The target is hemerythrin from an Acidimicrobiaceae bacterium: MDAIELLTGDHDEVRRLFDQFRSASDADNEDQERELQRQIFVELETHTRIEEDVFYPAVKELGVDGLTETVAEGIQEHHVVKVLMREIEDLSDHSVFKAKMTVLIENVEHHAEEEESDIFPQLREHMGQERLDELGDQLAAAK

The starting antibody Fv, with heavy (HC) and light (LC) chains each numbered sequentially, is: VH: EVQLQQSGAELVKPGASVKLSCTASGFTFTSYKDHWVKQRPEQGLEWIGRIITQTGRTRYDPKFQGKATITADTSSNSAYLQVSSLTSEDTAVYYCARGSFSSSRKNYWGQGTSVTVSS VL: DIQMTQTTSSLSASLGDRVTISCRASQDVLGKLNWYQQKPDGTVKLLIYYGSIFQSGVPSRFSGSGSGTDYSLTISNLEQEDVATYFCQQGLSPSYTFGGGTKLEIK

Co-folded model of the target and the binder:
């Protein structure tokens, strides 16, 4: 599994959890909402960490114009997500919890879409398949 | 160099519909968000909605749900805004923008299309 | 919705002046604050994103600052080409709300 397949799989798993959260939230199933929130946070914490520690350094090493700036923006988006996760963990008000989760989901979806549209194609173009496979192994090991 | 070209000004009657176009040039076409923004005279900017061009997925501000329809044609690098059941409150300049409104350097605007609803 | 307020709807200033345009959000936007310039001909450009980061090609006389709910755009050494309306916009959540705009004129 190469790096792009691995990270896309992480994005797809998070999207699947988001759909389940929306369904639980529409049904006002608070226990399910909290269970899904915990699962989402585990995925996001792991995903952002391996991107910052392993993926983003490798992307910057390509030296492709604009990618360093795109990585810097991604790190800012990770910061927004981390702040929202922290705020949500401390919430007891259910209506505020739903609102904050909605904002979190929107920002994660934006972030995933930016990586898939702007970073992944550049990696396919400039990083050979052997390097992508190696990077995928490194990402998997870092989980 | 990214450029967005919007269709020309429209003079339309109440109750009709109008379809505005936005065509991109100057970049390799990939999945983009095409946003539409309304500006009425003496008023601020209002986000209408967006489409993800590769998937066709849309999102609208609730005020425009059922009023606006956003579509895309990736083969022509174009996106479209249809506004239905026109009233005088739909008289505005309509902008397309590509990229992100979520704080990203990828934010490009068309020149705007004036729509005048007149009886 | 997050409300965005620009209390000054118009400013008049002289060439070479330093002007500051303020923007306030109804809640913390976590730094996701953009500034746009709309020229009299209707042309719109992003100037600054994430509160303070310059878009490519923006003159260095523009600067952005602020955090949380309070943000400012500063234009130093005002030039004739800076005649425009300036909008802030929050990028944290849909509907990506814009401020009402501040129209800048040279007297």
């Amino acid at each position: 599994m190469d790096a792009i397949e691995l990270l896309t799989g992480d994005h797809d798993e998070v999207r699947r959890l988001f759909d389940q959260f929306r369904s639980a939230s529409d049904a006002d199933n608070e226990d399910q909402e909290r269970e899904l929130q915990r699962q989402i946070f585990v995925e996001l914490e792991t995903h952002t960490r391996i991107e910052e520690d392993v993926f983003y350094p490798a992307v910057k090493e390509l030296g492709v114009d604009g990618l360093t700036e795109t990585v810097a923006e991604g790190i800012q988006e990770h910061h927004v997500v981390k702040v929202l996760m922290r705020e949500i963990e401390d919430l007891s008000d259910h209506s505020v919890f739903k609102a904050k989760m909605t904002v979190l989901i929107e920002n994660v979806e934006h972030h995933a879409e930016e990586e898939e549209s702007d970073i992944f194609p550049q990696l396919r173009e400039h990083m050979g398949q052997e390097r992508l496979d190696e990077l995928g192994d490194q990402l998997a090991a870092a989980k | 160099e990214v450029q967005l070209q919007q269709s020309g000004a429209e003079l339309v009657k109440p109750g009709a519909s109008v379809k505005l176009s936005c065509t991109a040039s100057g970049f390799t076409f990939t999945s983009y968000k095409d946003h539409w923004v309304k500006q009425r005279p003496e008023q601020g900017l209002e986000w209408i909605g967006r489409i993800i061009t590769q998937t066709g997925r849309t999102r609208y501000d609730p005020k425009f749900q059922g009023k606006a329809t956003i579509t895309a044609d990736t083969s022509s690098n174009s996106a479209y805004l249809q506004v239905s059941s026109l009233t005088s409150e739909d008289t505005a300049v309509y902008y397309c923008a590509r990229g992100s409104f979520s704080s990203s350097r990828k934010n490009y605007w068309g020149q705007g299309t004036s729509v005048t609803v007149s009886s | 919705d997050i409300q965005m307020t620009q209390t000054t709807s118009s400013l008049s200033a002289s060439l070479g002046d330093r002007v500051t345009i303020s923007c306030r959000a109804s809640q913390d936007v976590l730094g996701k604050l953009n500034w746009y310039q709309q020229k009299p001909d209707g042309t719109v450009k992003l100037l600054i994103y994430y509160g303070s980061i310059f878009q490519s090609g923006v003159p260095s006389r523009f600067s952005g600052s602020g955090s949380g709910t309070d943000y400012s755009l500063t234009i130093s050494n005002l030039e004739q080409e800076d005649v425009a309306t300036y909008f802030c916009q929050q990028g944290l959540s849909p509907s990506y709300t814009f401020g009402g705009g501040t129209k800048l004129e040279i007297k």

All structures and binding effects here are computed predictions that only experiments could confirm.

## Design 1

Does HC R105→T + LC K32→T + LC Y50→N reduce affinity for the target? Yes, predicted affinity falls sharply.

In the starting design, HC R105 in CDR-H3 forms a salt bridge with target E73 and hydrogen-bonds to target T70 and the G66 backbone. LC K32 lies against target V80 and hydrogen-bonds to N107, while LC Y50 rests on target Q76. With all three shortened, the antibody cannot be placed reliably, and no single mutation can be blamed. The starting sequence remains the working design.

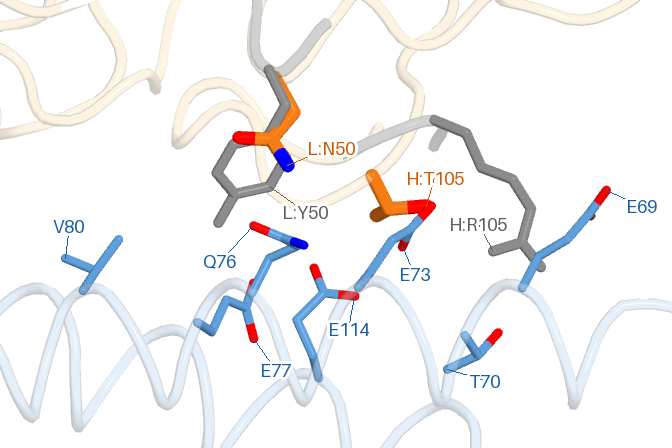
HC R105→T and LC Y50→N are overlaid on the earlier pose near target T70, E73 and Q76, with old side chains gray, new ones orange and target residues blue. Each close-up shows one of several predicted models, with close polar atoms joined by dashes; the description keeps to bonds found in a majority of the models.

## Design 2

Does HC K33→Y undermine what the working design already does well? Yes, it weakens predicted binding.

HC K33, in CDR-H1, hydrogen-bonds to target H110 and pairs with the negative charge of target E113. Tyrosine touches both residues but makes neither bond, and LC Y49 loses its packing against target E73. A positive charge seems more useful here than an aromatic ring, so the lysine stays.

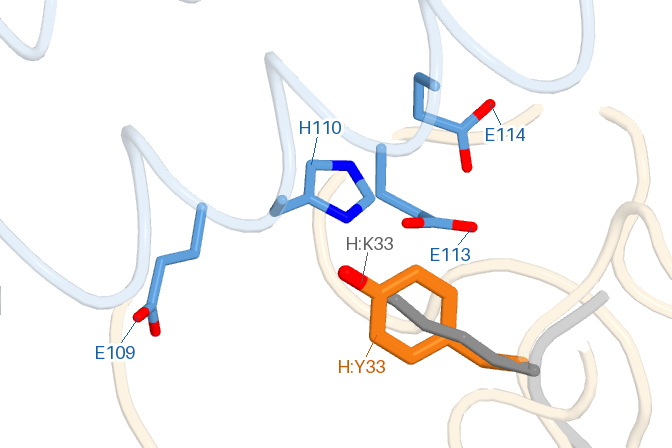
HC K33→Y is shown with target E109, H110, E113 and E114.

## Design 3

Could HC S102→F + HC K106→R boost binding? No, it is expected to reduce it.

Both CDR-H3 positions keep their partners: HC F102 sits against target H110 as serine does, and HC R106 preserves the lysine's packing and salt bridge with target D118. HC R59 even gains packing against target E106. The contacts do not explain the decline, and neither mutation is kept.

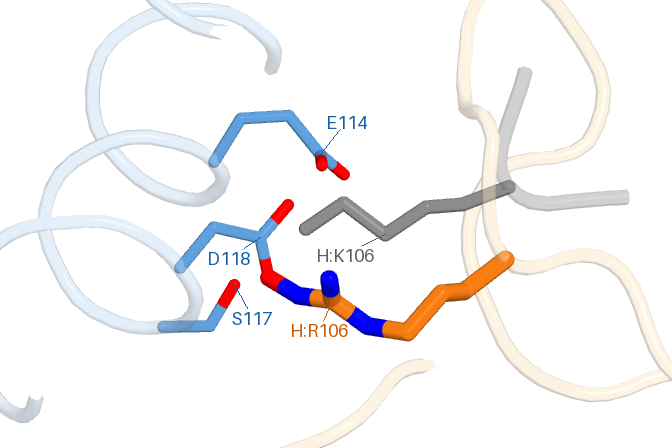
HC K106→R appears beside target E114, S117 and D118.

## Design 4

Is HC S100→Y + LC L92→Y + LC P94→K affinity-enhancing, affinity-reducing or neutral? It is predicted to be strongly affinity-reducing.

HC S100 only grazes target H110 and E114. In CDR-L3, LC L92 nestles against target V103 and hydrogen-bonds through its backbone to N107, while LC P94 meets target E106. The variant has no dependable binding geometry. Larger side chains may crowd these target helices, though their effects cannot be separated, and all are dropped.

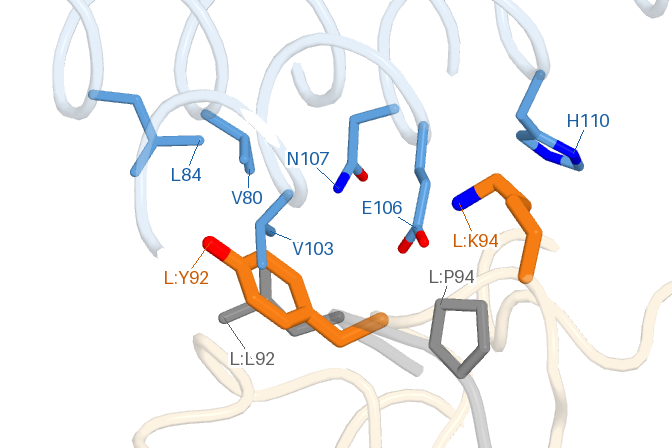
LC L92→Y and LC P94→K are shown near target V103, E106 and N107.

## Design 5

Is HC S102→D + LC P94→R harmful or helpful? Very harmful, according to the prediction.

In the working design, HC S102 touches target H110 and LC P94 touches target E106. Arginine near a glutamate looks attractive, but the aspartate brings negative charge toward an already acidic surface, and removing proline may loosen the loop. No trustworthy complex emerges to test either idea, and the working design stands.

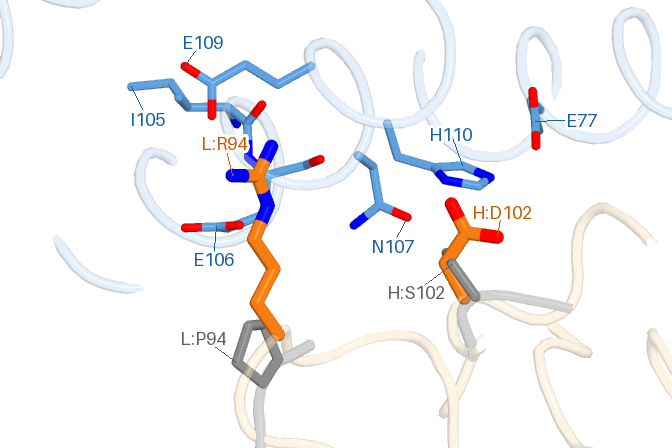
LC P94→R and HC S102→D are overlaid on the earlier pose near target E106, E109 and H110.

## Design 6

After LC P94→Y, how well does the antibody bind? Better than before, the prediction suggests.

Like the proline, LC Y94 leans against target E106. Its broad ring may cover more of the glutamate's carbon chain, although the unchanged partner leaves that an inference. As the only mutation, it earns the credit, and LC Y94 enters the working design.

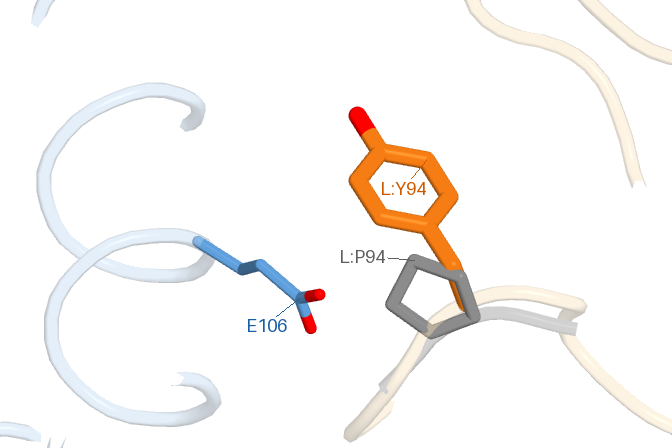
LC P94→Y is shown next to target E106.

## Design 7

Does LC Y49→R + LC Y94→N lower affinity? Yes, computed affinity drops a long way.

At framework position LC 49, packing against target E73 gives way to salt bridges with E69 and E73. LC N94 still touches target E106 and adds a backbone hydrogen bond to it. The heavy chain gains some packing but loses bonds from HC K33 to target H110, HC R59 to target E106, and HC S104 to target E73. The local gains seem to come at the expense of the wider polar network, and both mutations are discarded.

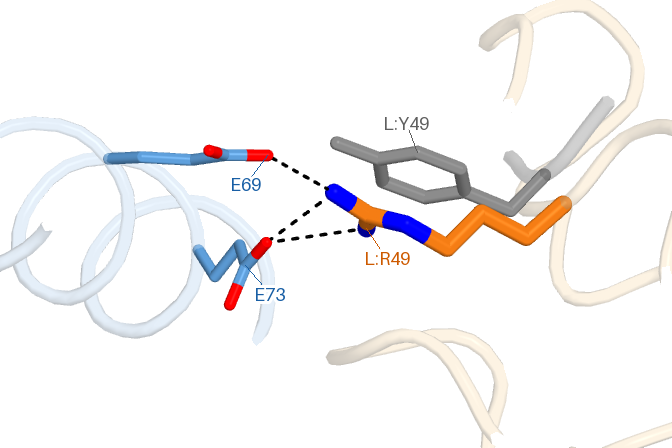
LC Y49→R is drawn with target E69 and E73.

## Design 8

Does HC T28→N + LC Y49→R + LC Y94→N undercut the working design's strengths? Yes, modelled binding is much weaker.

HC position 28 has no lasting target contact with either side chain. LC R49 keeps the packing against target E73 and adds a salt bridge, and LC N94 again adds a backbone hydrogen bond to target E106. Despite gains such as a salt bridge from HC R105 to target E114, the same HC R59 and HC S104 bonds disappear, along with that from HC R105 to target G66. The repeated result points to the shared LC pair without singling out either member. Nothing is carried forward.

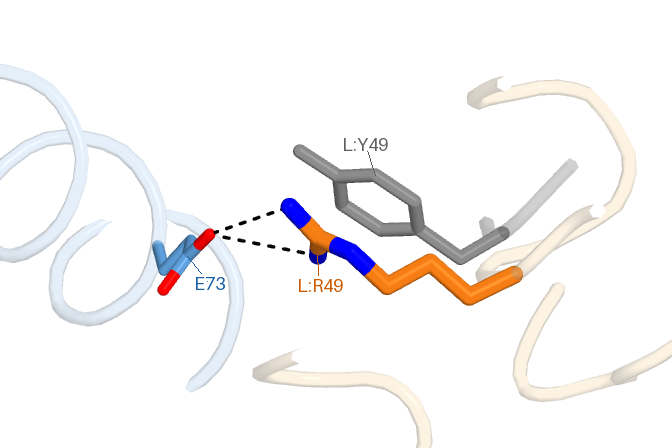
LC Y49→R is shown beside target E73.

## Design 9

Could HC F29→W + LC L30→I strengthen binding? Yes, it is predicted to.

LC I30, in CDR-L1, covers the same hydrophobic patch as the leucine, formed by target V80, V83 and L84. HC position 29 makes no persistent target contact before or after. Isoleucine may fit the patch better, or tryptophan may support CDR-H1, but the contacts do not settle it. The gain comes even though LC D28 now sits near the like charge of target E87. Both mutations join the working design.

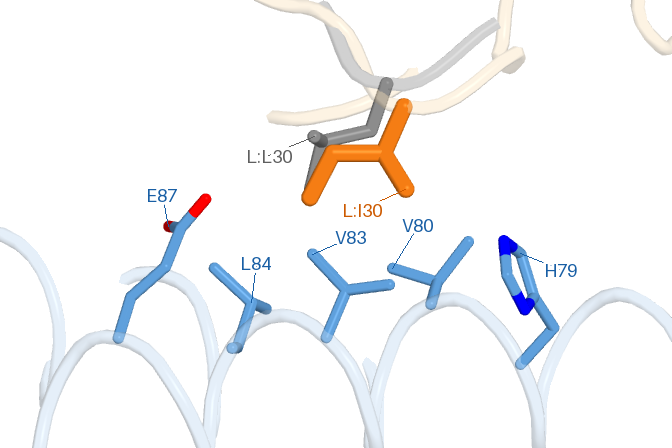
LC L30→I appears with target V80, V83, L84 and E87.

## Design 10

Does HC K33→Y + HC S103→R count as enhancing, reducing or neutral for affinity? Reducing, and by a wide predicted margin.

HC S103 has no stable partner, whereas arginine there forms salt bridges with target E73, E77 and E114. Meanwhile, HC Y33 touches target H110 without the lysine's hydrogen bond, and trades the E113 salt bridge for a hydrogen bond. HC S104 also loses its bond to target E73. Since HC K33→Y is unfavorable alone in design 2, the arginine's own effect is uncertain, but its new charge pairs do not rescue the combination. The working design is unchanged.

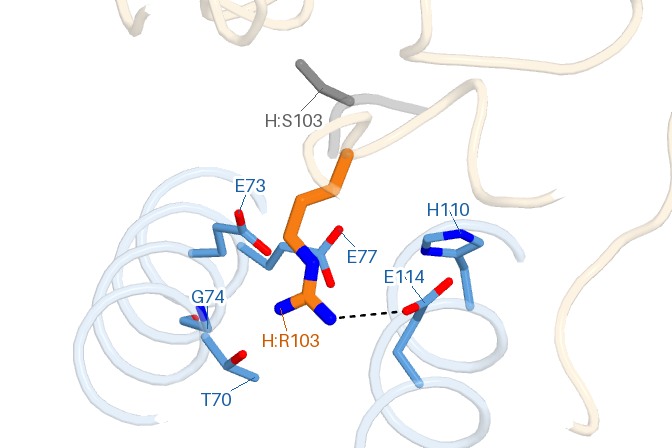
HC S103→R is shown among target E73, E77 and E114.

## Design 11

Does HC T30→I + HC S103→G + LC Y94→F hurt or help? It helps predicted binding.

HC I30 reaches target P121, making a nonpolar contact where threonine has no steady one. HC G103, like the serine, has no regular partner, though glycine may let CDR-H3 bend more easily. LC F94 keeps a ring against target E106 and gains a backbone hydrogen bond to it. HC K106 loses packing against target D118 but retains the salt bridge. The credit belongs to the set, and all three mutations are adopted.

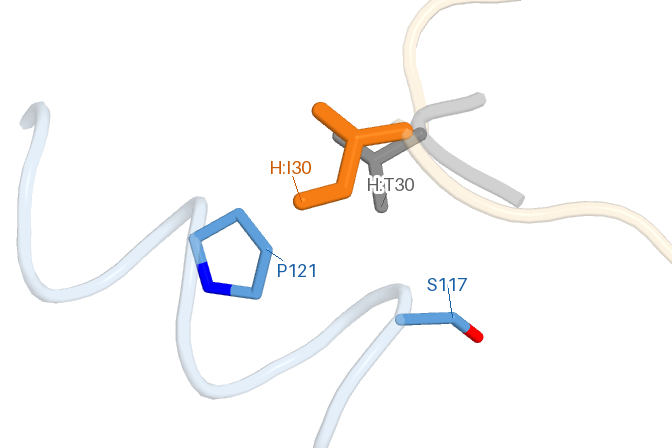
HC T30→I is drawn near target S117 and P121.

## Design 12

With LC Y50→K, how well does the antibody hold the target? Far less well, by prediction.

LC Y50, in CDR-L2, lays its ring against target Q76. Lysine might seem suited to the nearby target glutamates, yet this mutation alone leaves the complex without a convincing arrangement. The flat ring probably provides support that a flexible, charged chain cannot, so the tyrosine stays.

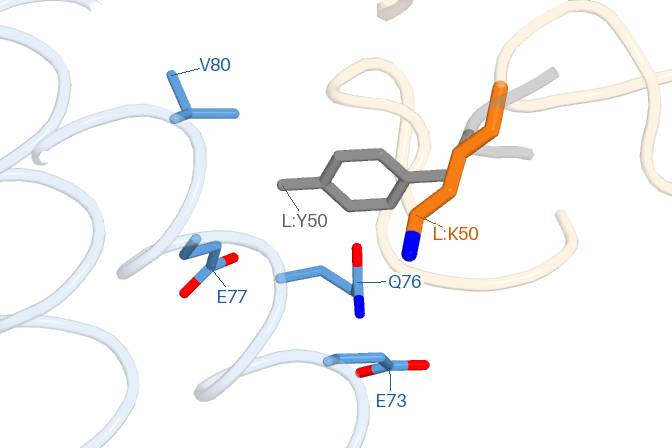
LC Y50→K is shown with target E73, Q76, E77 and V80.

## Design 13

Does HC K33→Y + LC S93→A + LC F94→Y reduce affinity? Yes, the expected loss is large.

HC Y33 merely rests against target H110, giving up the lysine's hydrogen bond there and its salt bridges to target E113 and E114. LC A93 only brushes target V103, which serine contacts well, and LC Y94 loses the backbone hydrogen bond to target E106. The antibody shifts, with HC S104 exchanging target E73 for E77 and E114. Losing the lysine plausibly contributes, as in design 2, and the set is rejected.

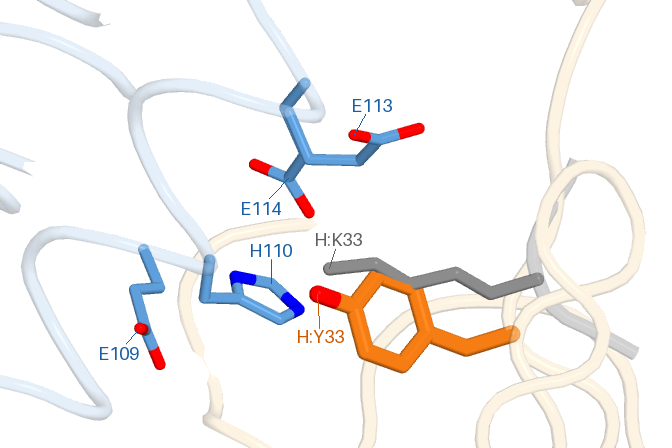
HC K33→Y appears near target H110, E113 and E114.

## Design 14

Does HC R105→L undermine the working design's hold on the target? Yes, severely, in the modelled complex.

HC R105 lies along target G66 and E69, hydrogen-bonds to T70 and the G66 backbone, and holds E73 through a salt bridge and a backbone hydrogen bond. Leucine, shorter and uncharged, keeps none of this. The antibody moves, and HC K106 leaves target E114 and D118 for E69. The arginine appears to anchor the loop, and it is retained.

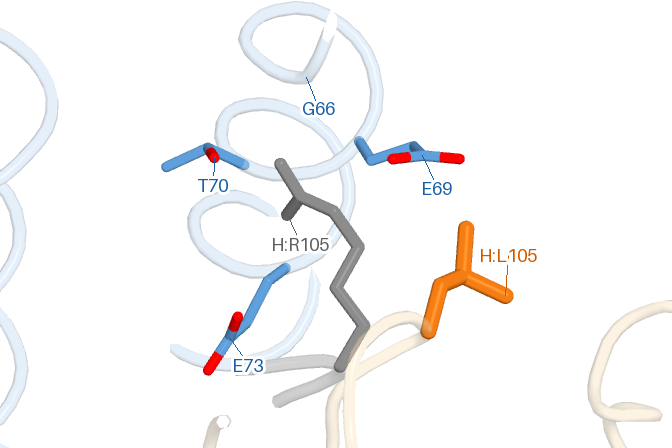
HC R105→L is shown with target G66, E69, T70 and E73.

## Design 15

Could HC I52→R + HC S104→R + LC Y49→N improve binding? No, predicted binding is far poorer.

HC I52 only skims target E113, but HC S104 and LC Y49 both hydrogen-bond to target E73, which the tyrosine also presses against. The variant cannot be positioned with any certainty, so its new contacts are unknown. Disturbing the fit around target E73 is one possible cause. None of these mutations is kept.

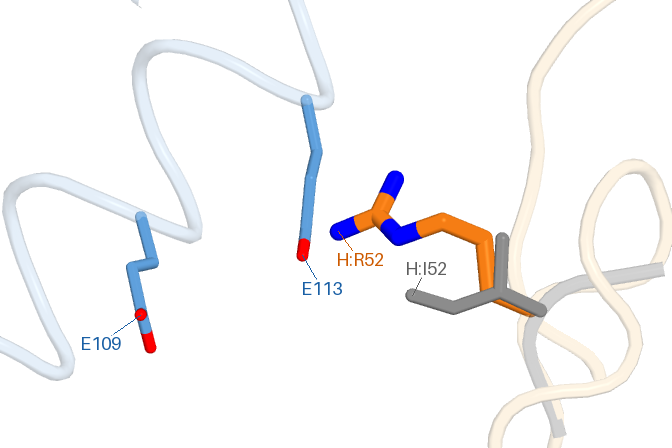
HC I52→R is overlaid on the earlier pose near target E109 and E113.

## What this target wants

Design 11 is the best overall, with a confidently modelled interface and far better predicted binding than the start. Relative to the start it carries HC F29→W + HC T30→I + HC S103→G + LC L30→I + LC P94→F, giving: VH: EVQLQQSGAELVKPGASVKLSCTASGFTWISYKDHWVKQRPEQGLEWIGRIITQTGRTRYDPKFQGKATITADTSSNSAYLQVSSLTSEDTAVYYCARGSFSGSRKNYWGQGTSVTVSS VL: DIQMTQTTSSLSASLGDRVTISCRASQDVIGKLNWYQQKPDGTVKLLIYYGSIFQSGVPSRFSGSGSGTDYSLTISNLEQEDVATYFCQQGLSFSYTFGGGTKLEIK

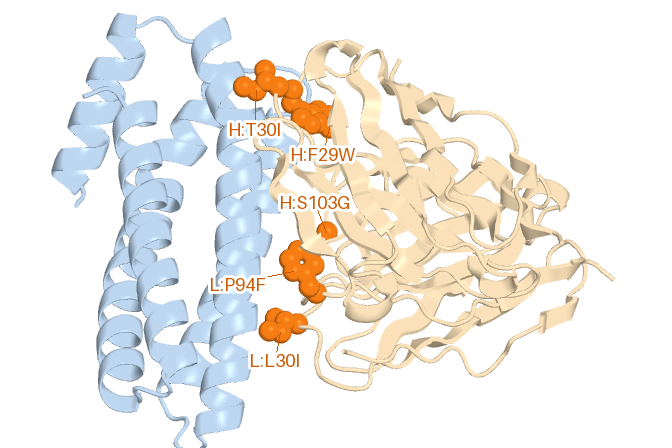
The final complex shows the target in pale blue and the antibody in pale orange, with side chains that differ from the start as orange spheres.

The predictions favor positive charges at specific places along this acidic, helical face: HC K33 against target E113 and E114, HC R59 against target E106, HC R105 against target E73, and HC K106 against target E114 and D118. Single mutations support HC K33 and HC R105 most directly. The best design also keeps HC S104 and LC Y49 as hydrogen-bond partners for target E73, and the small HC S102 beside target H110.

Around that polar network, the predictions favor aromatic rings at LC 50 and LC 94, facing target Q76 and E106. Aliphatic side chains cover the nonpolar spots: LC I30 on target V80, V83 and L84, LC L92 on target V103, and HC I30 on target P121. LC K32 serves both kinds of surface, touching target V80 while bonding to N107.

The predictions argue against trading the charged anchors for neutral bulk, removing the LC Y50 ring, or adding positive charge simply because the target is acidic. Every design that introduces a lysine or arginine fares worse, even when new salt bridges form, although most carry other mutations too. The predicted gains come from uncharged replacements that leave the main charge pairs in place.